Interviewer: The target is the quinol monooxygenase YgiN from Granulicella, or possibly one domain of it: MAFFGGGEKVQVVAEIHARTGCKEAVRAMLTALVVPSRKENGCKQYHLHEDTKNPGSFDTCEEWASEALLEEHLGRAKQTLEQAEPLLDGDLKLVVLKLLV

The starting binder is an antibody Fv, with heavy (HC) and light (LC) chains each numbered sequentially: VH: EVQLQESGPSLVKPSQTLSLTCSVTGDPNTAFKVSWIRKFPGNKLEYMGYIIGYGNTDYHPSLKSRISITRDTSKNQYYLQLNSVTTEDTATYYCASGHDRVWGAGTTVTVSS VL: DIVLTQSPATLSVTPGDSVSLSCRASQSIDDLLHWYQQKSHESPRLLIKYASELMSGIPSRFSGSGSGTDFTLSINSVETEDFGMYFCQQKLLPLYTFGGGTKLEIK

Structure prediction before any mutation:
Amino acid sequence: MAFFGGGEKVQVVAEIHARTGCKEAVRAMLTALVVPSRKENGCKQYHLHEDTKNPGSFDTCEEWASEALLEEHLGRAKQTLEQAEPLLDGDLKLVVLKLLV
Amino acid sequence: EVQLQESGPSLVKPSQTLSLTCSVTGDPNTAFKVSWIRKFPGNKLEYMGYIIGYGNTDYHPSLKSRISITRDTSKNQYYLQLNSVTTEDTATYYCASGHDRVWGAGTTVTVSS
Amino acid sequence: DIVLTQSPATLSVTPGDSVSLSCRASQSIDDLLHWYQQKSHESPRLLIKYASELMSGIPSRFSGSGSGTDFTLSINSVETEDFGMYFCQQKLLPLYTFGGGTKLEIK
Repeated sequence: MAFFGGGEKVQVVAEIHARTGCKEAVRAMLTALVVPSRKENGCKQYHLHEDTKNPGSFDTCEEWASEALLEEHLGRAKQTLEQAEPLLDGDLKLVVLKLLV
Repeated sequence: EVQLQESGPSLVKPSQTLSLTCSVTGDPNTAFKVSWIRKFPGNKLEYMGYIIGYGNTDYHPSLKSRISITRDTSKNQYYLQLNSVTTEDTATYYCASGHDRVWGAGTTVTVSS
Repeated sequence: DIVLTQSPATLSVTPGDSVSLSCRASQSIDDLLHWYQQKSHESPRLLIKYASELMSGIPSRFSGSGSGTDFTLSINSVETEDFGMYFCQQKLLPLYTFGGGTKLEIK
């Protein structure tokens, strides 16, 4: 009768901040992820943005068909995330959201 | 601000499994990658391993056969399990996030008969 | 494995002295080295990221330099609150490694 969240769409905002001097490399790596991510099962939206007042600070706005499919995406991205880690200022911040309206 | 706190037993017998919990509060979304690190008597630090995302882990090669790092997203908790402990596993255990910028207070575990 | 060798193991000084702590990597790690301070009964605190970038809230008497294999943490005019352990950590390989530490103690 009741089930929880397994088929519900989720929205994601990720915050990514490049180290000083690394913004071009980070921008290139993140840009290269966009098309492959859009082709993944369950990806409904994947947009990359750069903060206009703080170059080198990036956001993604993403929509996934379920949290499980988001988890699969993050598993596939592990190697890329590890490669990016020395170029980032801090860890990425990932917020998983539920659309209300 | 993200905050981390370790909890678990302070005494474990040799050959048993050490189980520790890292509880994340404040801003749990900034704890995307969580590491476990221990400090031995004599002030030597060892990076034990990490978990990233929803279950992707990597472990120190010397621990690979007996370590497990897991998480429970709904509780904002991360778990360290170390099997078959010996007295050489006596240490203060820490969890950390934000490229090891933020550390828990640590929990001291003694392995002794 | 990347081995980090810290020297000296112990450094005994009087407050007001200026000191340098050494960390040497077994292979080049570019600038991917962090420095931590740990006082008694506290968790480690990140002082310097990426060899030379001072963390917010850390006093300006701390500075870091070096790249490749040779790194230095400098404390200009040591204060009593600075005594404790200092560790370097490499950030090139994801299973990070730490140096053996330098104890900064009062003479």

Where does it sit?

Designer: On a helical stretch of the target from Glu67 to Pro86, the following loop and strand through Val96, and nearby Arg19. The site mixes leucines with charged side chains. Every structure and binding effect we discuss is computed, not measured.

Interviewer: Each candidate is compared with the parent, the best design so far. HC Asn56 rests against target Lys78. Does p.Asn56Tyr make a better or a worse binder?

Designer: A far worse one, by prediction. No reliable pose emerges, so I can only suspect that the ring is too bulky here.

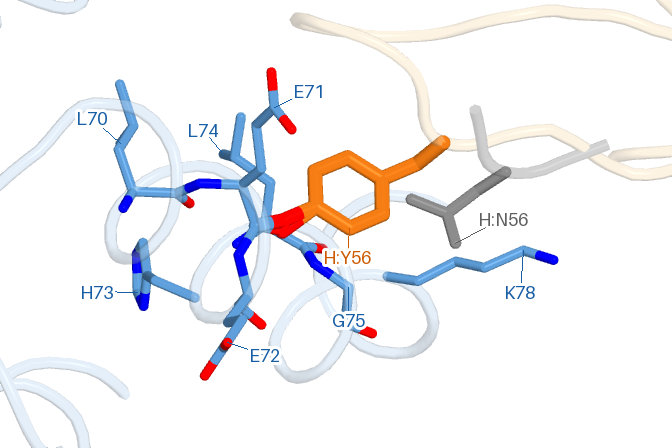
HC p.Asn56Tyr near target Leu74, Gly75 and Lys78, with the old side chain gray, the new one orange and target residues blue. In every panel, a dashed line is a polar contact in that particular model; the text follows the consensus of the predictions, so the two can differ.

Interviewer: HC Phe32 nestles among target Leu74, Leu81, Leu92 and Leu94. Does HC p.Phe32Tyr, together with p.Asn56Tyr, improve or spoil binding?

Designer: It spoils predicted binding badly, and the pose is uncertain. A hydroxyl may be unwelcome among leucines, but Tyr56 alone could account for the loss.

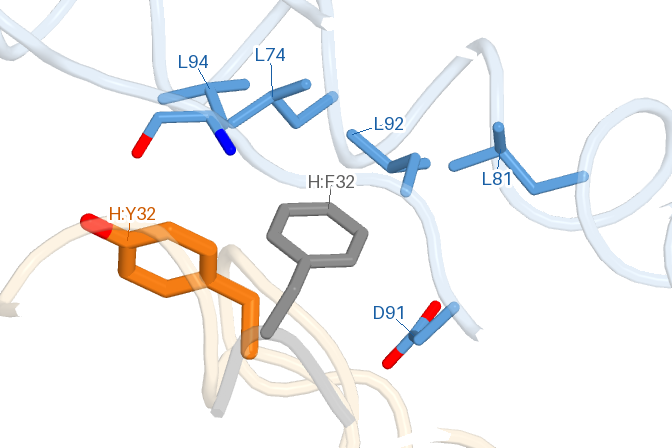
HC p.Phe32Tyr, laid onto the parent's pose, near target Leu74, Leu81, Leu92 and Leu94.

Interviewer: LC Leu32 lies against target Pro86, and LC Glu53 grazes target Arg19. If I introduce p.Leu32Trp and p.Glu53Leu, does binding go down?

Designer: Yes, predicted binding drops sharply, with no dependable pose. Added bulk or the lost negative charge could be responsible.

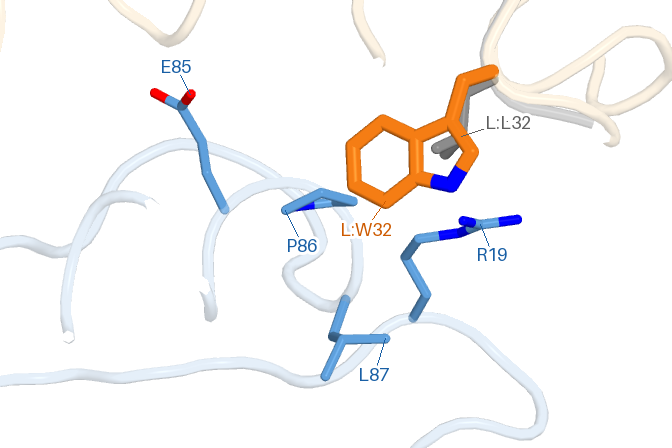
LC p.Leu32Trp, laid onto the parent's pose, near target Arg19 and Pro86.

Interviewer: HC Tyr54 hydrogen-bonds to target Glu67 and lies against it, Glu71 and Leu74. True or false: p.Tyr54Asp would outperform the parent.

Designer: False, it is expected to underperform by far. Its placement is unresolved, but losing the ring and putting an acid beside glutamates probably both hurt.

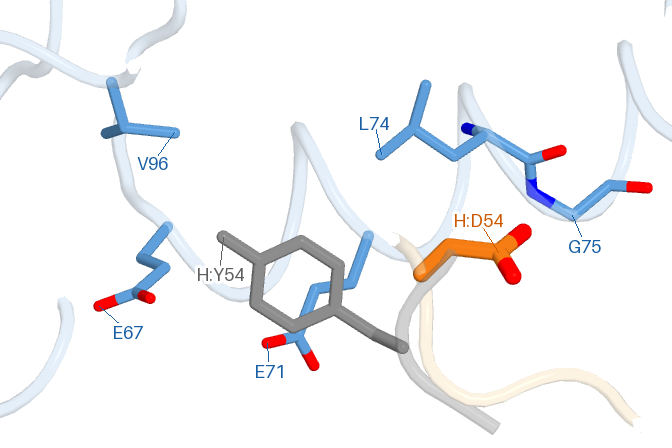
HC p.Tyr54Asp near target Glu67, Glu71 and Leu74.

Interviewer: Back to HC Phe32 in its leucine patch. Is p.Phe32Trp a downgrade?

Designer: Yes, a predicted downgrade. The pose is unreliable, though the patch may simply fit phenylalanine better than a larger ring.

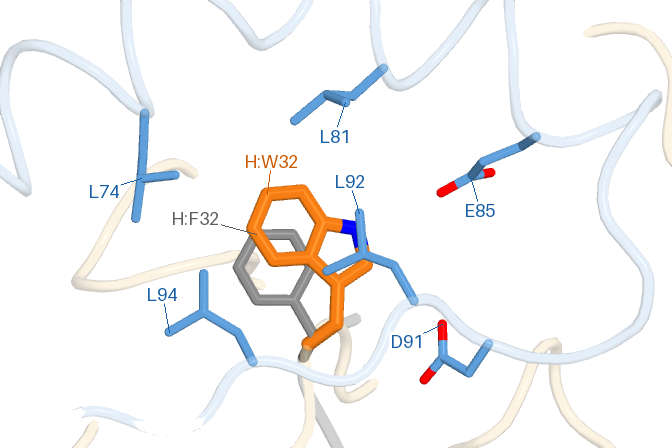
HC p.Phe32Trp near target Leu74, Leu81, Leu92 and Leu94.

Interviewer: HC Asp27 forms a salt bridge with target Lys93. Is the binder better or worse with p.Asp27Gly plus HC p.Tyr54Ile, at the ring beside target Glu67?

Designer: Much worse in the prediction, without a trustworthy pose. Glycine cannot form that bridge, nor isoleucine the tyrosine's hydrogen bond, and their effects can't be separated.

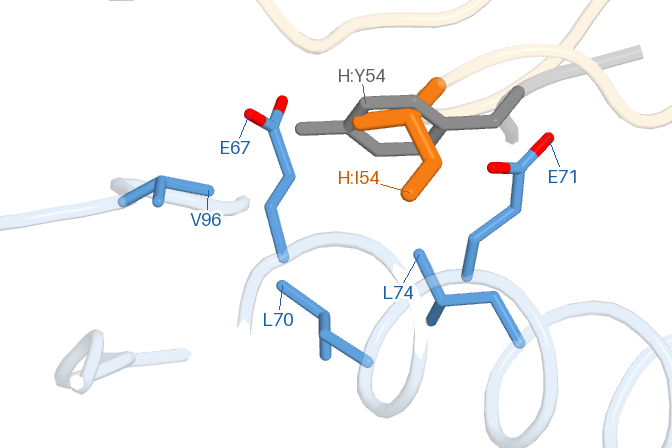
HC p.Tyr54Ile near target Glu67, Glu71 and Leu74.

Interviewer: HC Lys33 makes a salt bridge with target Glu85 and a backbone hydrogen bond to target Asp91. Does p.Lys33His help or harm?

Designer: It harms predicted binding greatly. No convincing pose forms, plausibly because histidine, shorter and mostly neutral, cannot replace that charge pair.

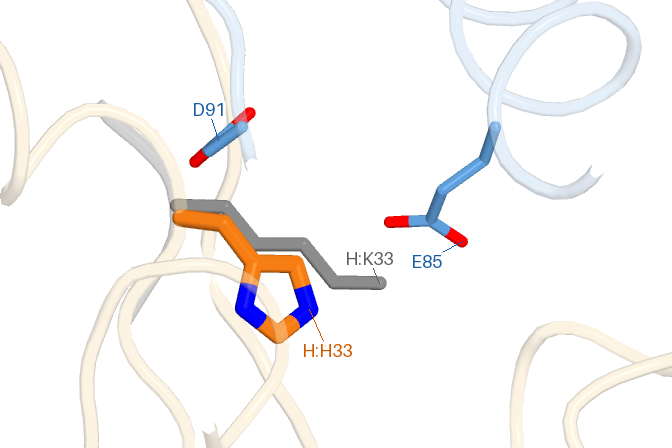
HC p.Lys33His, laid onto the parent's pose, near target Glu85 and Asp91.

Interviewer: HC Asp58 sits close to target Glu82. With p.Asp58Ser, does binding fall?

Designer: No, predicted binding goes up. Ser58 hydrogen-bonds to target Lys78 and Glu82, so a small neutral hydroxyl apparently turns repulsion between acids into useful contact. This candidate becomes the parent.

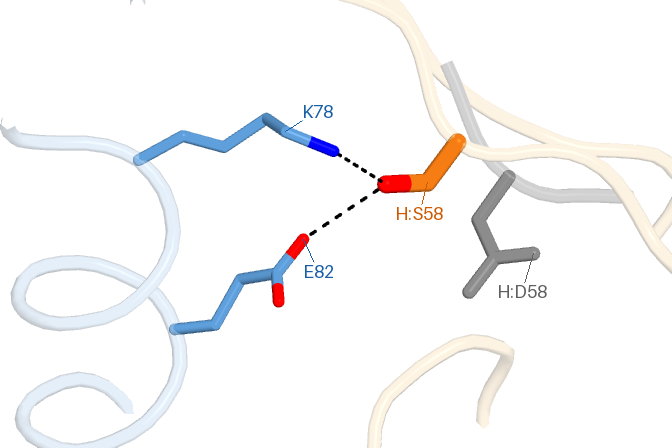
HC p.Asp58Ser near target Lys78 and Glu82.

Interviewer: HC Tyr50 leans on target Glu82 and hydrogen-bonds to it. True or false: p.Tyr50Arg would beat the parent.

Designer: False, it is predicted to fall far behind, with no settled pose. Opposite charge seems a poor substitute for a ring that both packs and positions a hydroxyl.

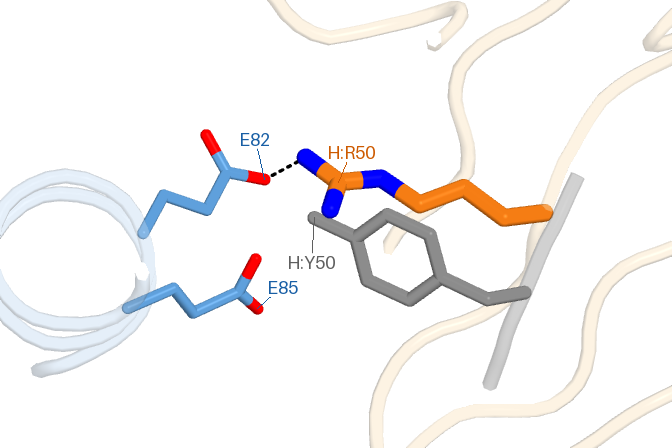
HC p.Tyr50Arg near target Glu82 and Glu85.

Interviewer: HC Gly98 makes a backbone hydrogen bond to target Asp91. Is p.Gly98Lys, with HC p.Phe32Tyr at the leucine patch, a step down?

Designer: Yes, a large one as computed, and the pose is in doubt. Lysine may lack room, or the tyrosine hydroxyl may be buried unpaired. Neither change is isolated.

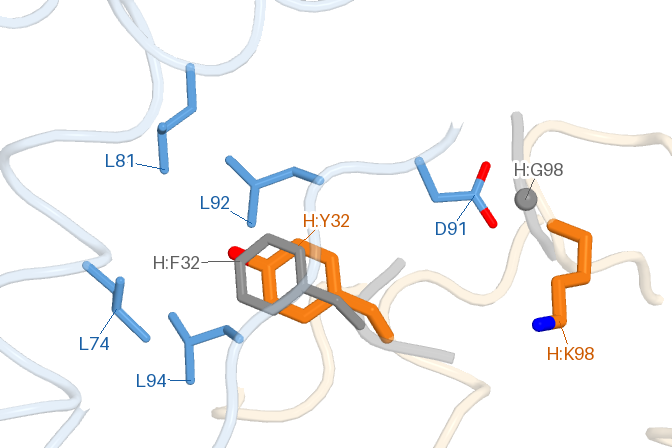
HC p.Phe32Tyr and p.Gly98Lys near target Leu74, Leu81, Asp91, Leu92 and Leu94.

Interviewer: HC Gly53 only brushes target Glu71 and Leu74. Does p.Gly53Ser give a better or a worse binder?

Designer: A far worse predicted binder, with no credible pose. Such light contacts don't explain it, but the loop may need glycine's backbone freedom.

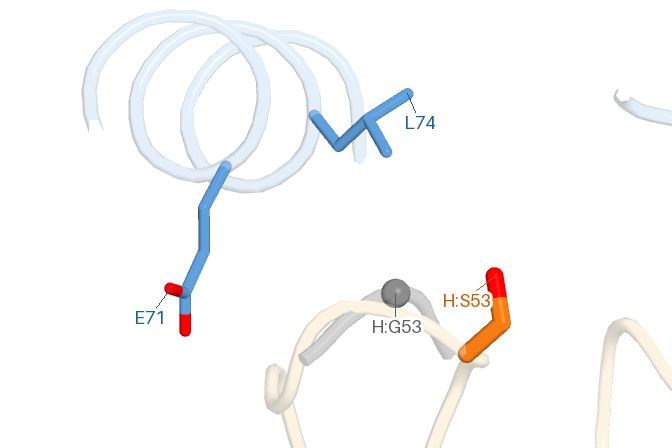
HC p.Gly53Ser near target Glu71 and Leu74.

Interviewer: LC Leu93 has no lasting contact with the target. Does p.Leu93Pro tend to improve or spoil binding?

Designer: It improves predicted binding. Pro93 packs against target Glu82 and may stiffen its loop. HC Tyr54 gains packing on target Leu74, although hydrogen bonds from HC Tyr54, Gly55 and Asn56 to target Glu71 disappear. The mutation is carried forward.

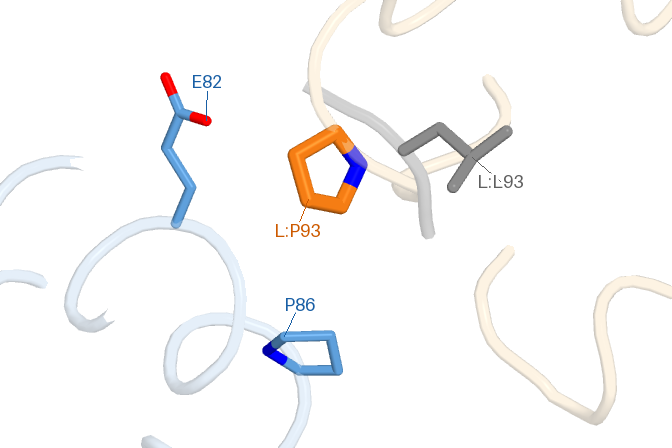
LC p.Leu93Pro near target Glu82 and Pro86.

Interviewer: HC His99 lies against target Glu85, Gly90 and Asp91. If I introduce p.His99Lys, does binding weaken?

Designer: No, predicted binding holds about steady. Lys99 hydrogen-bonds to the target backbone at Glu85, Leu88 and Gly90 but gives up packing on Asp91, perhaps an even trade. The parent keeps histidine.

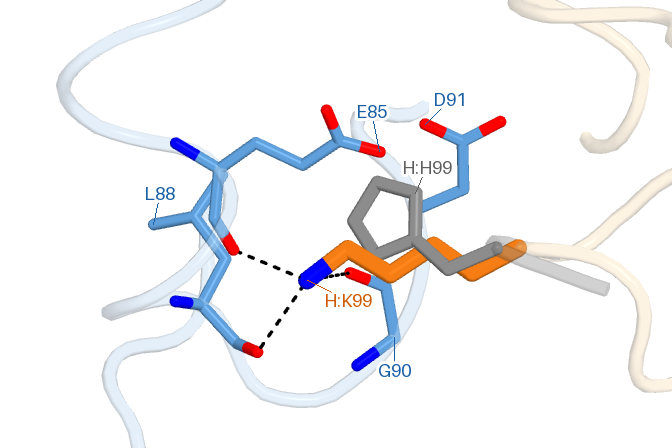
HC p.His99Lys near target Glu85, Leu88, Gly90 and Asp91.

Interviewer: HC Ile52 just reaches target Leu81, and HC Gly55 skims target Glu71. True or false: p.Ile52Leu with p.Gly55Ala would outperform the parent.

Designer: True, it is predicted to do better. Leu52 packs against Leu81, while Ala55 still only skims Glu71. The HC Asp27 bridge to target Lys93 is lost, as is LC Tyr96's packing on target Glu85. Closer hydrophobic fit is a plausible reason, but neither mutation appears alone. Both join the parent.

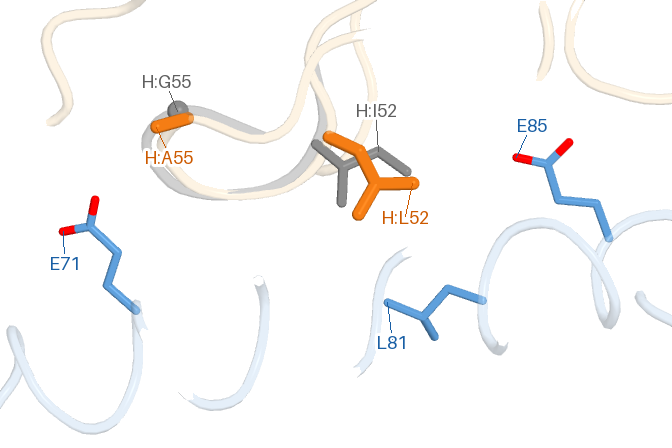
HC p.Ile52Leu and p.Gly55Ala near target Glu71 and Leu81.

Interviewer: HC Tyr50 holds target Glu82, and HC Tyr54 spans target Glu67, Leu70, Glu71 and Leu74. Should p.Tyr50Gln with p.Tyr54Trp be considered a downgrade?

Designer: Yes, a steep predicted downgrade. Gln50 makes no steady contact. Trp54 keeps the Glu67 hydrogen bond and reaches target Leu94 and Val96, but HC Phe32 loses target Leu81. Either the lost grip or the disturbed packing could matter.

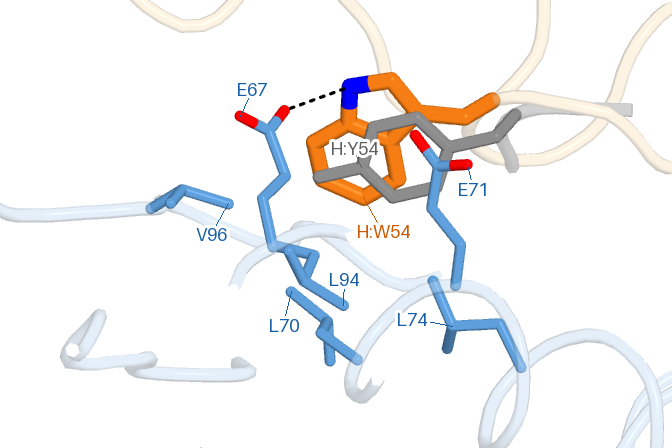
HC p.Tyr54Trp near target Glu67, Glu71, Leu74, Leu94 and Val96.

Interviewer: HC Ala31 has no stable target contact, and HC Asn56 still rests on target Lys78. Better or worse with p.Ala31Ile and p.Asn56Tyr?

Designer: Far worse, as modelled. Ile31 packs on target Leu94 and bonds to it backbone to backbone. Tyr56 hydrogen-bonds to target Glu71's backbone and covers Leu74, Gly75 and Lys78. However, HC Phe32 loses Leu74 and Leu94, and HC Asn29 loses target Val95. The new bulk seems to displace existing contacts.

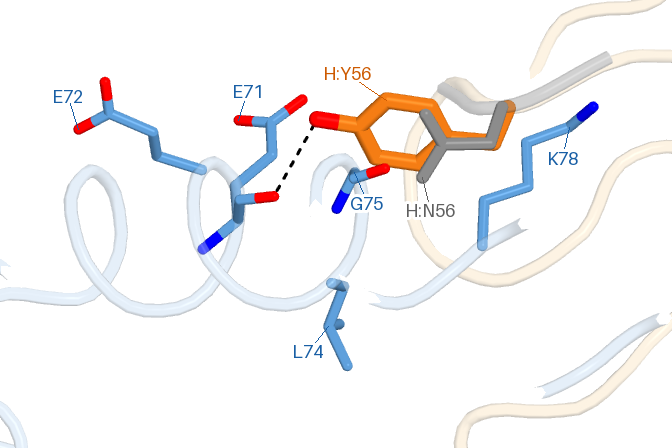
HC p.Asn56Tyr near target Glu71, Leu74, Gly75 and Lys78.

Interviewer: LC Asp31 forms a salt bridge with target Arg19. LC Tyr50 packs on that arginine and hydrogen-bonds to target Leu88's backbone. Do p.Asp31Glu and p.Tyr50His improve or spoil binding?

Designer: They spoil predicted binding severely. Glu31 loses the bridge despite keeping the charge. His50 packs on Arg19 and hydrogen-bonds to it, but misses Leu88, and HC Asn56 leaves target Lys78. Side-chain length may matter at either mutated position.

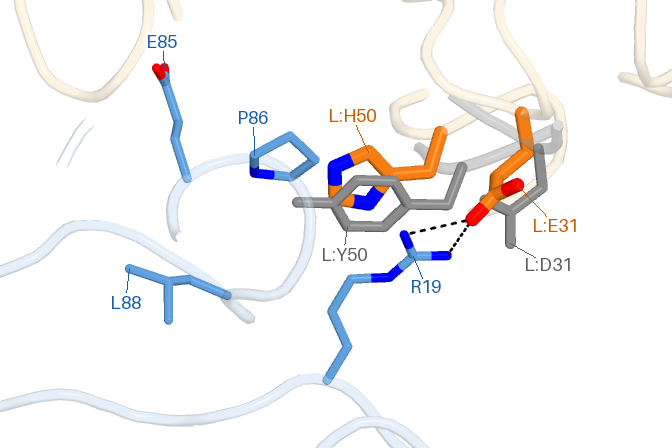
LC p.Tyr50His and p.Asp31Glu near target Arg19 and Leu88.

Interviewer: Which design comes out best overall?

Designer: The one with HC p.Ile52Leu, p.Gly55Ala and p.Asp58Ser and LC p.Leu93Pro. It is predicted to bind far better than the start, with moderate confidence in its interface. Its sequence is: VH: EVQLQESGPSLVKPSQTLSLTCSVTGDPNTAFKVSWIRKFPGNKLEYMGYILGYANTSYHPSLKSRISITRDTSKNQYYLQLNSVTTEDTATYYCASGHDRVWGAGTTVTVSS VL: DIVLTQSPATLSVTPGDSVSLSCRASQSIDDLLHWYQQKSHESPRLLIKYASELMSGIPSRFSGSGSGTDFTLSINSVETEDFGMYFCQQKLPPLYTFGGGTKLEIK

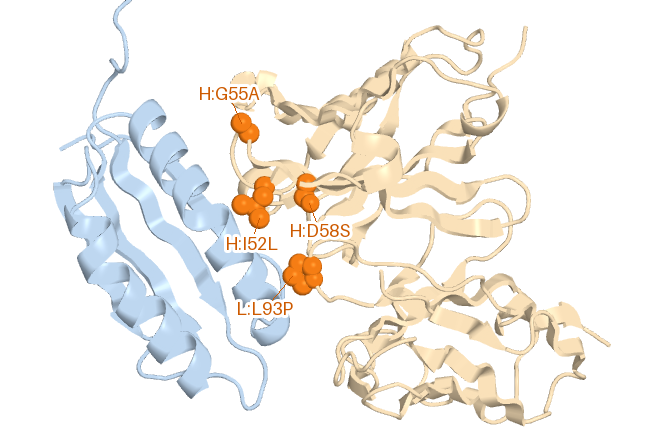
The final complex, with the target pale blue, the binder pale orange and side chains that differ from the start as orange spheres.

Interviewer: What does this target want from a binder?

Designer: The predictions favor phenylalanine at HC 32 among the target's leucines, with HC Leu52 beside Leu81. They favor HC Tyr50 and Tyr54 packing and hydrogen-bonding at target Glu82 and Glu67, and LC Tyr50 against target Arg19. The preferred charge pairs are HC Lys33 with target Glu85 and LC Asp31 with Arg19. Proline suits LC 93, and HC 99 accepts histidine or lysine.

Near Glu82, they favor a neutral serine at HC 58 over an acid, even though its hydrogen bonds don't persist in the final model. They argue against replacing HC Gly53, enlarging HC 32 or 56, or adding contacts at the expense of the packing on the target's leucines.